The starting design is a 93-residue minibinder, modelled against the tRNA(adenine(34)) deaminase of a Candidatus Saccharibacteria bacterium. Its first, second and fourth helices gather around a helix near the target's N terminus, and a loop lies against a neighbouring strand.

Target sequence: MSDEDNMRLAIDVAKDAEASGGAAIGAIMVKDGKVIAQGLSNPWGKRDPSNHGEIDCIRNTAKDNDLMDMQGCTLYGTLEPCSMCVGAALWAGVDRIVFGAYAEDVAGNDYEYDNYSSEELAKTSRKAANPSRGKIEIIGGVLHEECKELLKDYKEWQKQ

Starting binder sequence: EDEFTRILRQFHADLRSASPEEKEAYRAKYQALQEALEEQARRDPDFKELLQAARRGKGLLGLQLALREKREKKRLLSAVDAAVEIARAILEQ

Computed backbone of the complex, before any changes:
């Protein structure tokens, strides 16, 4: 399946999150052309401010597949990961992050925007989990307009 | 596109286009769907097997993908049909 095909599945996850009362942001983990986990952003429901969709997805990958080294995995997200989520992917050994909408697409909606671009963090981080694997690849803008549209009406920091 | 996916995606489109006053009714249908799928799994071991395959993804994406994979297994055909019928009854009413 292509990166676009996998992003469409992440969009389905985002819409499931919205149907559950959360923000329309979704994540999936893919290995060997198969979706092996999904993740939902649910910090309020979990009472865990770090429970972004990417973090949930990495946790589910490990738990549901008994997979602690995520070499060969690609993490898809409908929104650009923050510095925390890029760091978690680096710790897990994820090879690729692919995202749709950019953080600046929701900046000014009081969405939590951090000081680091995902590309800068990946480029300069000492936390490459395995030096022999090099840096994590980050690709943005896949199905960009569709992913941006998911958050069109997301205004202000809102309780979920 | 399989029928479960078609029904779910139409539901998502309807929810996204609904007025703020209407959105809570759509979310109630979504919750009712999840409850009905769990109830069916308690009654039917083949359906339980189908829903357990979905644990890898949690939520309805896992079930959606499991339904695509299991359609070719003769033993599970009635469970796949039951999932579609439940989604149709709850989301398309």
């Amino acid at each position: 399946m292509s990166d676009e095909d996998n992003m469409r599945l992440a969009i389905d996850v985002a819409k499931d999150a919205e149907a559950s009362g959360g923000a329309a942001i979704g994540a999936i983990m893919v290995k060997d052309g198969k979706v092996i986990a999904q993740g939902l952003s649910n910090p309020w429901g979990k009472r865990d401010p770090s429970n972004h969709g990417e973090i949930d997805c990495i946790r589910n990958t490990a738990k549901d597949n008994d997979l602690m080294d995520m070499q060969g995995c690609t993490l898809y997200g409908t929104l650009e990961p923050c510095s925390m989520c890029v760091g978690a992917a680096l710790w897990a050994g994820v090879d690729r992050i692919v995202f749709g909408a950019y953080a600046e697409d929701v900046a000014g909606n009081d969405y939590e925007y951090d000081n680091y671009s995902s590309e800068e963090l990946a480029k300069t981080s000492r936390k490459a989990a395995n030096p022999s694997r090099g840096k994590i690849e980050i690709i943005g803008g896949v199905l960009h307009e569709e992913c941006k549209e998911l958050l069109k009406d997301y205004k202000e920091w809102q309780k979920q | 596109e399989d029928e479960f996916t078609r029904i779910l995606r139409q539901f998502h489109a309807d929810l996204r286009s609904a007025s703020p006053e209407e959105k809570e009714a759509y979310r109630a249908k979504y919750q009712a769907l999840q409850e009905a799928l769990e109830e069916q799994a308690r009654r039917d071991p083949d359906f339980k097997e189908l829903l357990q395959a979905a644990r890898r993804g949690k939520g309805l994406l896992g079930l959606q993908l499991a339904l695509r994979e299991k359609r070719e297994k003769k033993r599970l055909l009635s469970a796949v049909d039951a999932a579609v019928e439940i989604a149709r009854a709850i989301l398309e009413q």

All the structures and binding effects described here come from computation, and none from experiment.

The target helix presents an acidic row of Asp12, Asp16 and Glu18. Binder Arg9 and Gln64 meet the first, His12 and Tyr30 the second, and Arg16 and Arg27 the third. Alongside, binder Leu61 and Leu65 cover a hydrophobic patch made of target Leu9, Val13 and Val35. Each candidate is built from and compared with the working design, meaning the best one so far.

What happens if we change binder Leu65 to Ala, in the fourth helix?

Result: Predicted affinity falls. Leucine rests against target Val35, whereas alanine makes no lasting contact, probably because it is too short. The hydrogen bonds from binder His12 to target Asp16 and from binder Gln64 to target Asp12 also disappear.

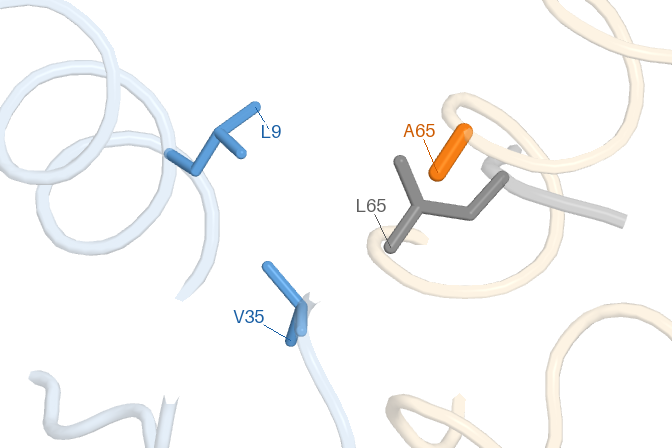
Binder Leu65 (gray) to Ala (orange), with target Leu9 and Val35 in blue. The close-ups each come from a single predicted structure, whose polar contacts are dashed; only those that persist from model to model count as bonds in the text.

How does Arg16 to Tyr fare in the binder's first helix?

Result: This candidate is predicted to bind more weakly. Arginine forms a salt bridge with target Glu18 and hydrogen bonds to the backbone of Glu149 and Leu150. Tyrosine hydrogen bonds to target Glu149 and touches Lys152, but a neutral ring cannot replace the charge pairing.

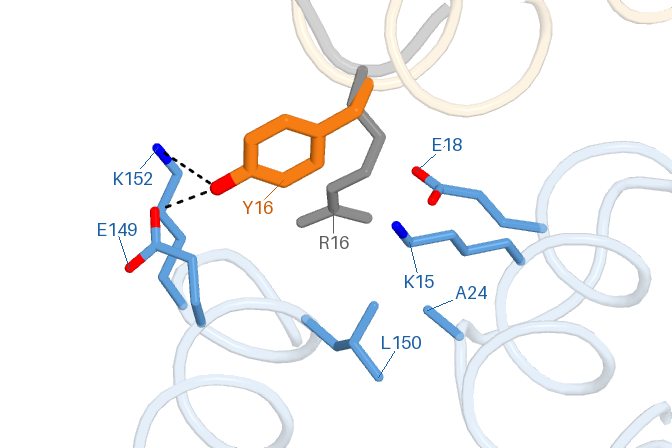
Binder Arg16 to Tyr, with target residues including Glu18, Glu149, Leu150 and Lys152.

What would you expect from Leu60 to Glu, in the binder's fourth helix?

Result: The replacement is predicted to be damaging. Leucine only grazes target Asp16, and glutamate finds no stable partner, plausibly because the acidic surface repels it. Binder Gln64 also loses its hydrogen bond to target Asp12.

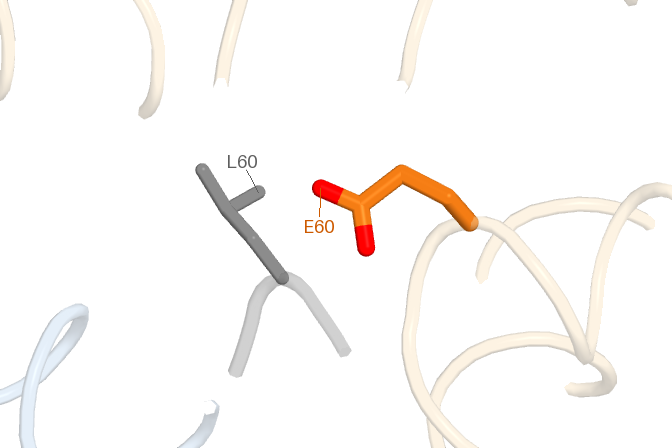
Binder Leu60 to Glu, with the old binder laid onto the new pose and no target residue near enough to draw.

Suppose we change Leu8 to Phe in the binder's first helix?

Result: Predicted affinity is about the same, and Leu8 stays. Where leucine just brushes target Asp16, the ring lies against Asp12, Lys15 and Asp16. Meanwhile, binder His12 moves its hydrogen bond from target Asp16 to Glu18, and binder Arg16 fits less closely against Glu18, so gains and losses may cancel.

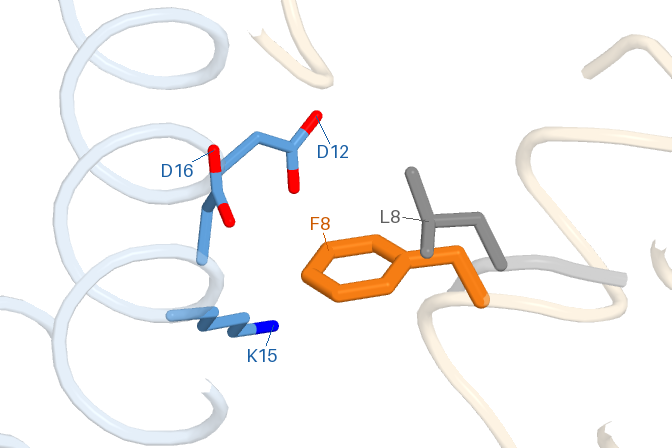
Binder Leu8 to Phe, beside target Asp12, Lys15 and Asp16.

One turn along that helix, what does His12 to Lys do?

Result: It is predicted to be tolerated, with no clear gain, so it is not kept. Histidine hydrogen bonds to target Asp16 and leans on Lys15. Lysine keeps the Lys15 contact, makes a salt bridge with Asp16 and bonds to the backbone of target Asp12. Binder Gln64 lets go of Asp12, perhaps offsetting the new attraction.

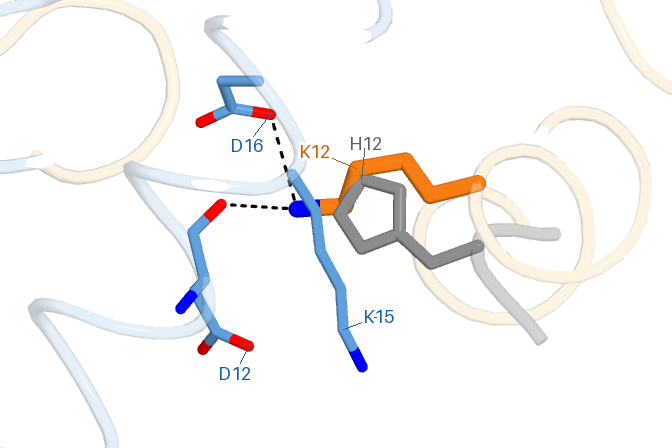
Binder His12 to Lys, with target Asp12, Lys15 and Asp16.

What about a positive charge in the fourth helix, with binder Leu60 to Arg?

Result: Predicted affinity drops. In place of leucine's faint touch, arginine makes salt bridges with target Asp12 and Asp16, while binder Gln64 loses its bond to Asp12. The contacts do not readily explain the drop: new salt bridges are no guarantee of a better interface.

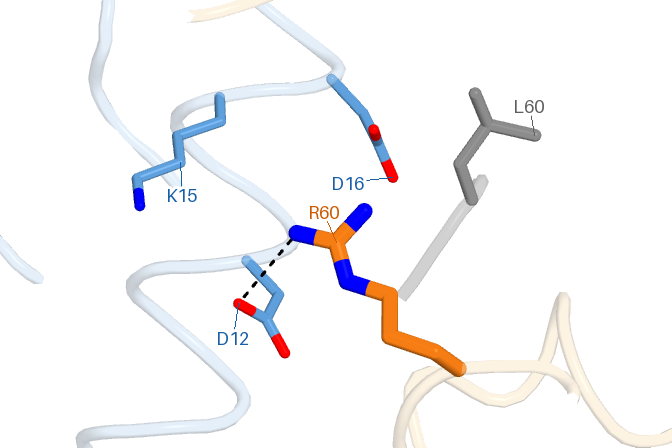
Binder Leu60 to Arg near target Asp12, Lys15 and Asp16, with the old binder laid onto the new pose.

In the binder loop beside the target strand, what follows from Gly57 to Lys?

Result: Weaker binding is predicted. Glycine skims target Ala37 and Gln38, and lysine adds only glancing contact with Ile36 and Asp64. The loop may need glycine's backbone freedom, though the contacts leave the cause open.

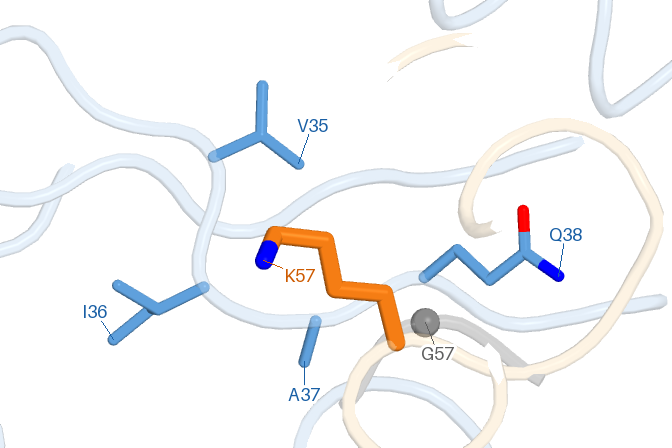
Binder Gly57 to Lys, with target Val35, Ile36, Ala37 and Gln38.

How does the interface respond to binder Leu60 to Met?

Result: Predicted affinity rises, and Met60 enters the working design. Methionine settles against target Asp16, which leucine hardly reaches. Its flexible, unbranched chain seems to fill the space without adding a charge.

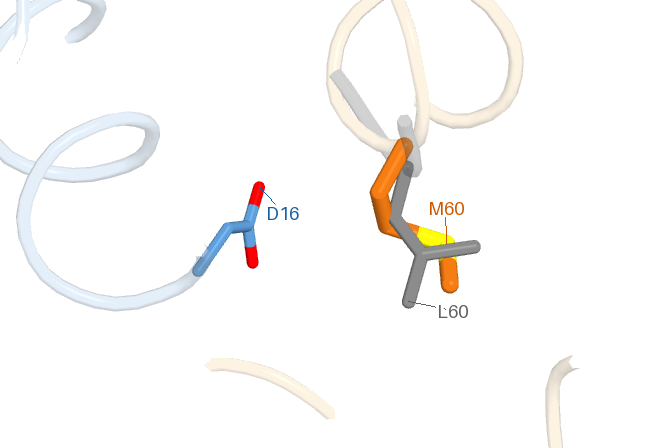
Binder Leu60 to Met, next to target Asp16.

With Met60 in place, what does binder Arg16 to Ile bring?

Result: The candidate is predicted to bind more weakly. Isoleucine touches only target Lys15, giving up the salt bridge to Glu18 and the backbone bonds to Glu149 and Leu150. Binder Lys23 now pairs with target Glu18, but apparently cannot make up for arginine's reach and hydrogen bonding.

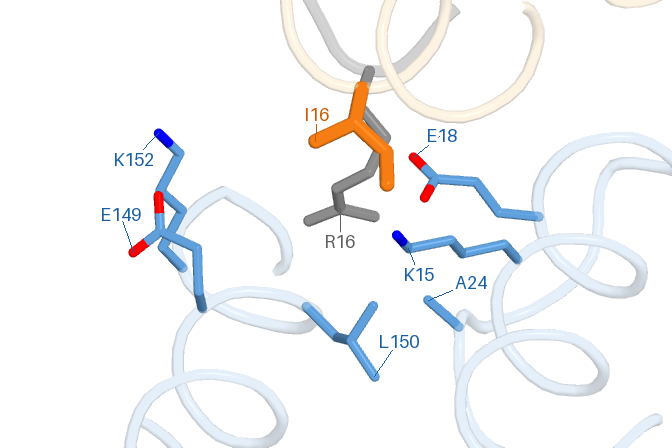
Binder Arg16 to Ile, with target residues including Lys15, Glu18, Glu149 and Leu150.

What if we exchange one branched hydrophobic residue for another, binder Leu65 to Val?

Result: Predicted affinity falls. In the working design leucine reaches target Leu9 and Val35, while valine holds neither. Binder Lys58 also slips off target Val35 and Ala37, although its backbone gains a bond to Gln38. As with alanine, length seems to be what is missing.

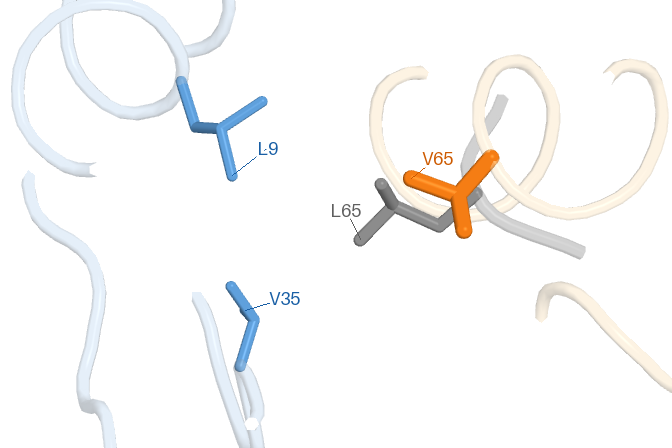
Binder Leu65 to Val, with target Leu9 and Val35.

Where does binder His12 to Glu take us?

Result: The replacement is predicted to be severely damaging. Histidine hydrogen bonds to target Asp16, but the glutamate candidate cannot be placed reliably on the target, so its contacts are unknown. Repulsion from target Asp12 and Asp16 is a reasonable inference, especially as lysine is tolerated here.

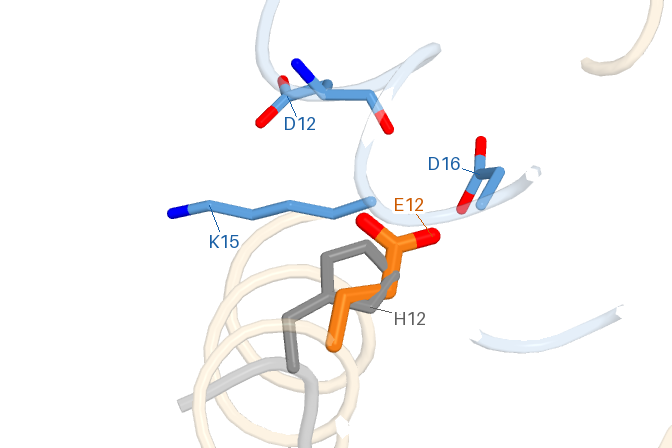
Binder His12 to Glu, laid onto the earlier design's pose, with target Asp12, Lys15 and Asp16.

What happens when the binder's fourth helix takes both Leu61 to Phe and Gln64 to Asp?

Result: Predicted affinity falls steeply. Leucine covers target Leu9 and Val13, whereas phenylalanine lies over the charged Asp12, Lys15 and Asp16. Aspartate loses glutamine's hydrogen bond to target Asp12 and makes no steady contact of its own. Leaving the hydrophobic patch and adding an acid could both hurt, and this candidate cannot separate them.

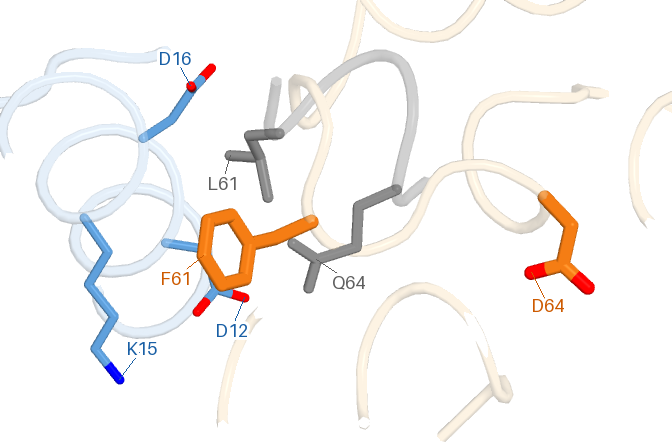
Binder Leu61 to Phe and Gln64 to Asp near target Asp12, Lys15 and Asp16, with the old binder laid onto the new pose.

How about an aromatic ring in the same helix, with binder Met60 to Tyr?

Result: Much weaker binding is predicted. Methionine's close fit against target Asp16 gives way to a hydrogen bond from the binder backbone. In the nearby loop, binder Gly57 loses its bonds to target Gln38 and Asp64, and binder Lys58 leaves target Ile36. The rigid ring may fit poorly enough to disturb that loop.

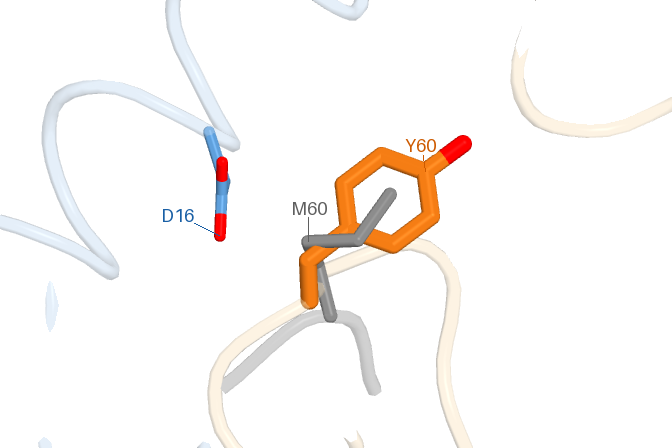
Binder Met60 to Tyr, next to target Asp16.

What do you make of His12 to Trp together with Ala28 to Gln, in the binder's first and second helices?

Result: The pair is predicted to be advantageous, and both join the working design. Tryptophan gives up histidine's hydrogen bond but spreads across target Asp12, Lys15 and Asp16, and binder Gln34 gains a hydrogen bond to target Ser20. Binder position 28 has no lasting target contact before or after. The broad ring is thus the likelier cause, but neither replacement is tested alone.

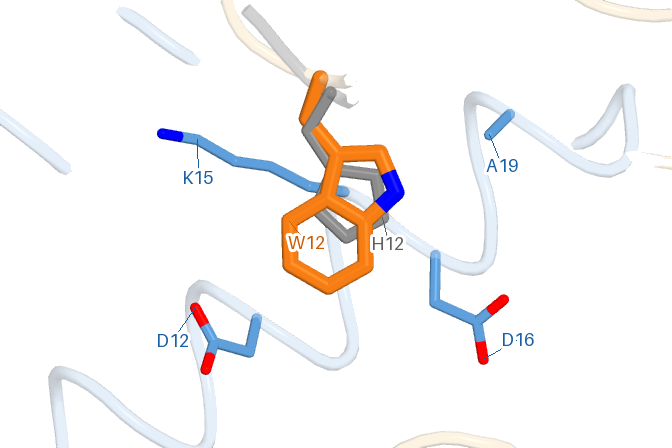
Binder His12 to Trp, with target Asp12, Lys15, Asp16 and Ala19.

In the binder's second helix, what is the effect of Tyr30 to Met?

Result: Predicted affinity falls sharply. Tyrosine lies against target Asp16 and Ala19 and hydrogen bonds to Asp16, while methionine keeps only the Ala19 contact. The binder shifts, losing bonds to target Ser20 and Gln38, which suggests that the ring and its hydroxyl help set the whole pose.

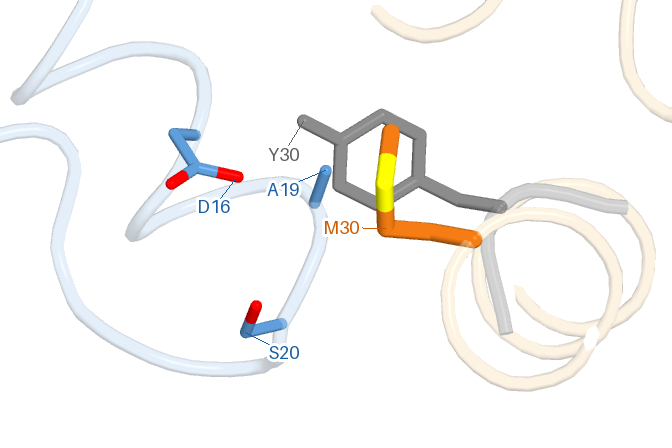
Binder Tyr30 to Met, with target Asp16, Ala19 and Ser20.

A turn further on, how does binder Gln34 to Arg compare?

Result: Predicted binding is essentially unchanged, so Gln34 remains. Arginine preserves the hydrogen bond to target Ser20 and adds a salt bridge to Asp16. The binder loop, however, loses contacts with target Val35, Ala37 and Gln38, which may balance the gain.

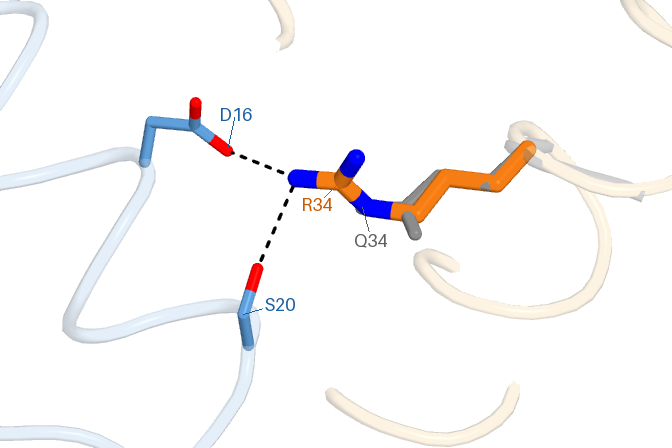
Binder Gln34 to Arg, with target Asp16 and Ser20.

What comes of Lys74 to Gly, in a binder loop beyond the fourth helix?

Result: This candidate is predicted to bind more tightly and becomes the working design. Neither residue has a settled contact with the target, and hydrogen bonds from binder Gln34 to target Ser20 and from binder Gly57 to target Asp64 are lost. The contacts do not explain the gain, though glycine might ease the loop's shape.

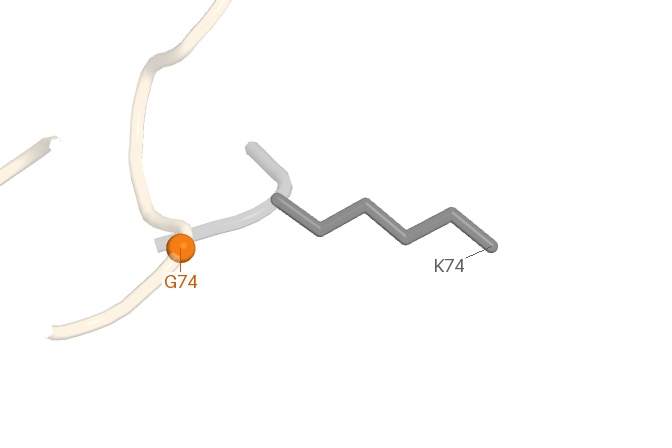
Binder Lys74 to Gly, with the old binder laid onto the new pose and no target residue near enough to draw.

What if we combine binder Arg16 to Ile with Leu65 to Phe?

Result: The combination is predicted to be very damaging. Isoleucine again abandons target Glu18, Glu149 and Leu150 and touches only Lys15. Phenylalanine keeps leucine's contact with target Val35, but binder Lys58 comes away from Val35 and Ile36. Isoleucine is already unfavorable alone in an earlier design, so the ring's share is uncertain.

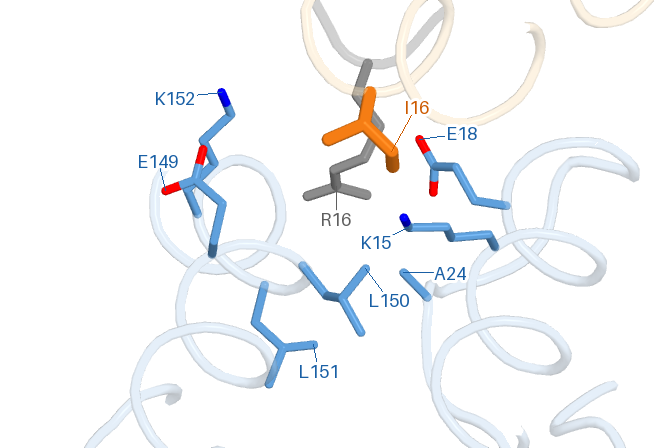
Binder Arg16 to Ile, with target residues including Lys15, Glu18, Glu149 and Leu150.

The best design overall carries His12 to Trp, Ala28 to Gln, Leu60 to Met and Lys74 to Gly. It is predicted to bind far more tightly than the starting design, and its interface is modelled with confidence.

Final binder sequence: EDEFTRILRQFWADLRSASPEEKEAYRQKYQALQEALEEQARRDPDFKELLQAARRGKGMLGLQLALREKREKGRLLSAVDAAVEIARAILEQ

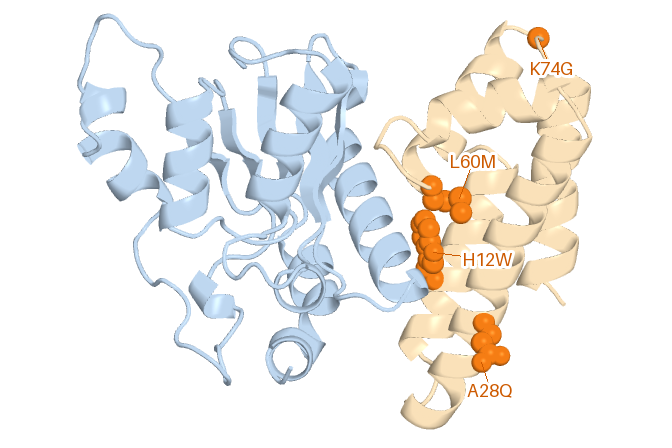
The whole final complex, with the target in pale blue, the binder in pale orange and the side chains that differ from the start as orange spheres.

So what does this target want from a binder? Along its acidic helix, the predictions favor well-placed positive charges and hydrogen bond donors. Binder Arg9 and Gln64 engage target Asp12, and binder Arg27 bonds to the backbone of target Glu18. Binder position 16 does best with arginine, which links target Glu18 to the backbone of Glu149 and Leu150, and position 30 with tyrosine, which both covers and bonds to target Asp16.

The predictions also favor close-fitting uncharged side chains: flexible methionine at binder position 60 and, probably, broad tryptophan at 12. Binder Leu61 and Leu65 suit the hydrophobic patch, while the loop holding Gly57 and Lys58 lies along the target strand. Glycine is preferred at binder position 74, for reasons the interface does not show.

They argue against acids at binder positions 12 and 60, arginine or tyrosine at 60, lysine at 57, shorter side chains at 65, and phenylalanine at 61 combined with aspartate at 64. Nor does positive charge suffice, since new salt bridges from binder positions 12, 34 and 60 bring no predicted gain. On this acidic surface, fit appears to count as much as charge.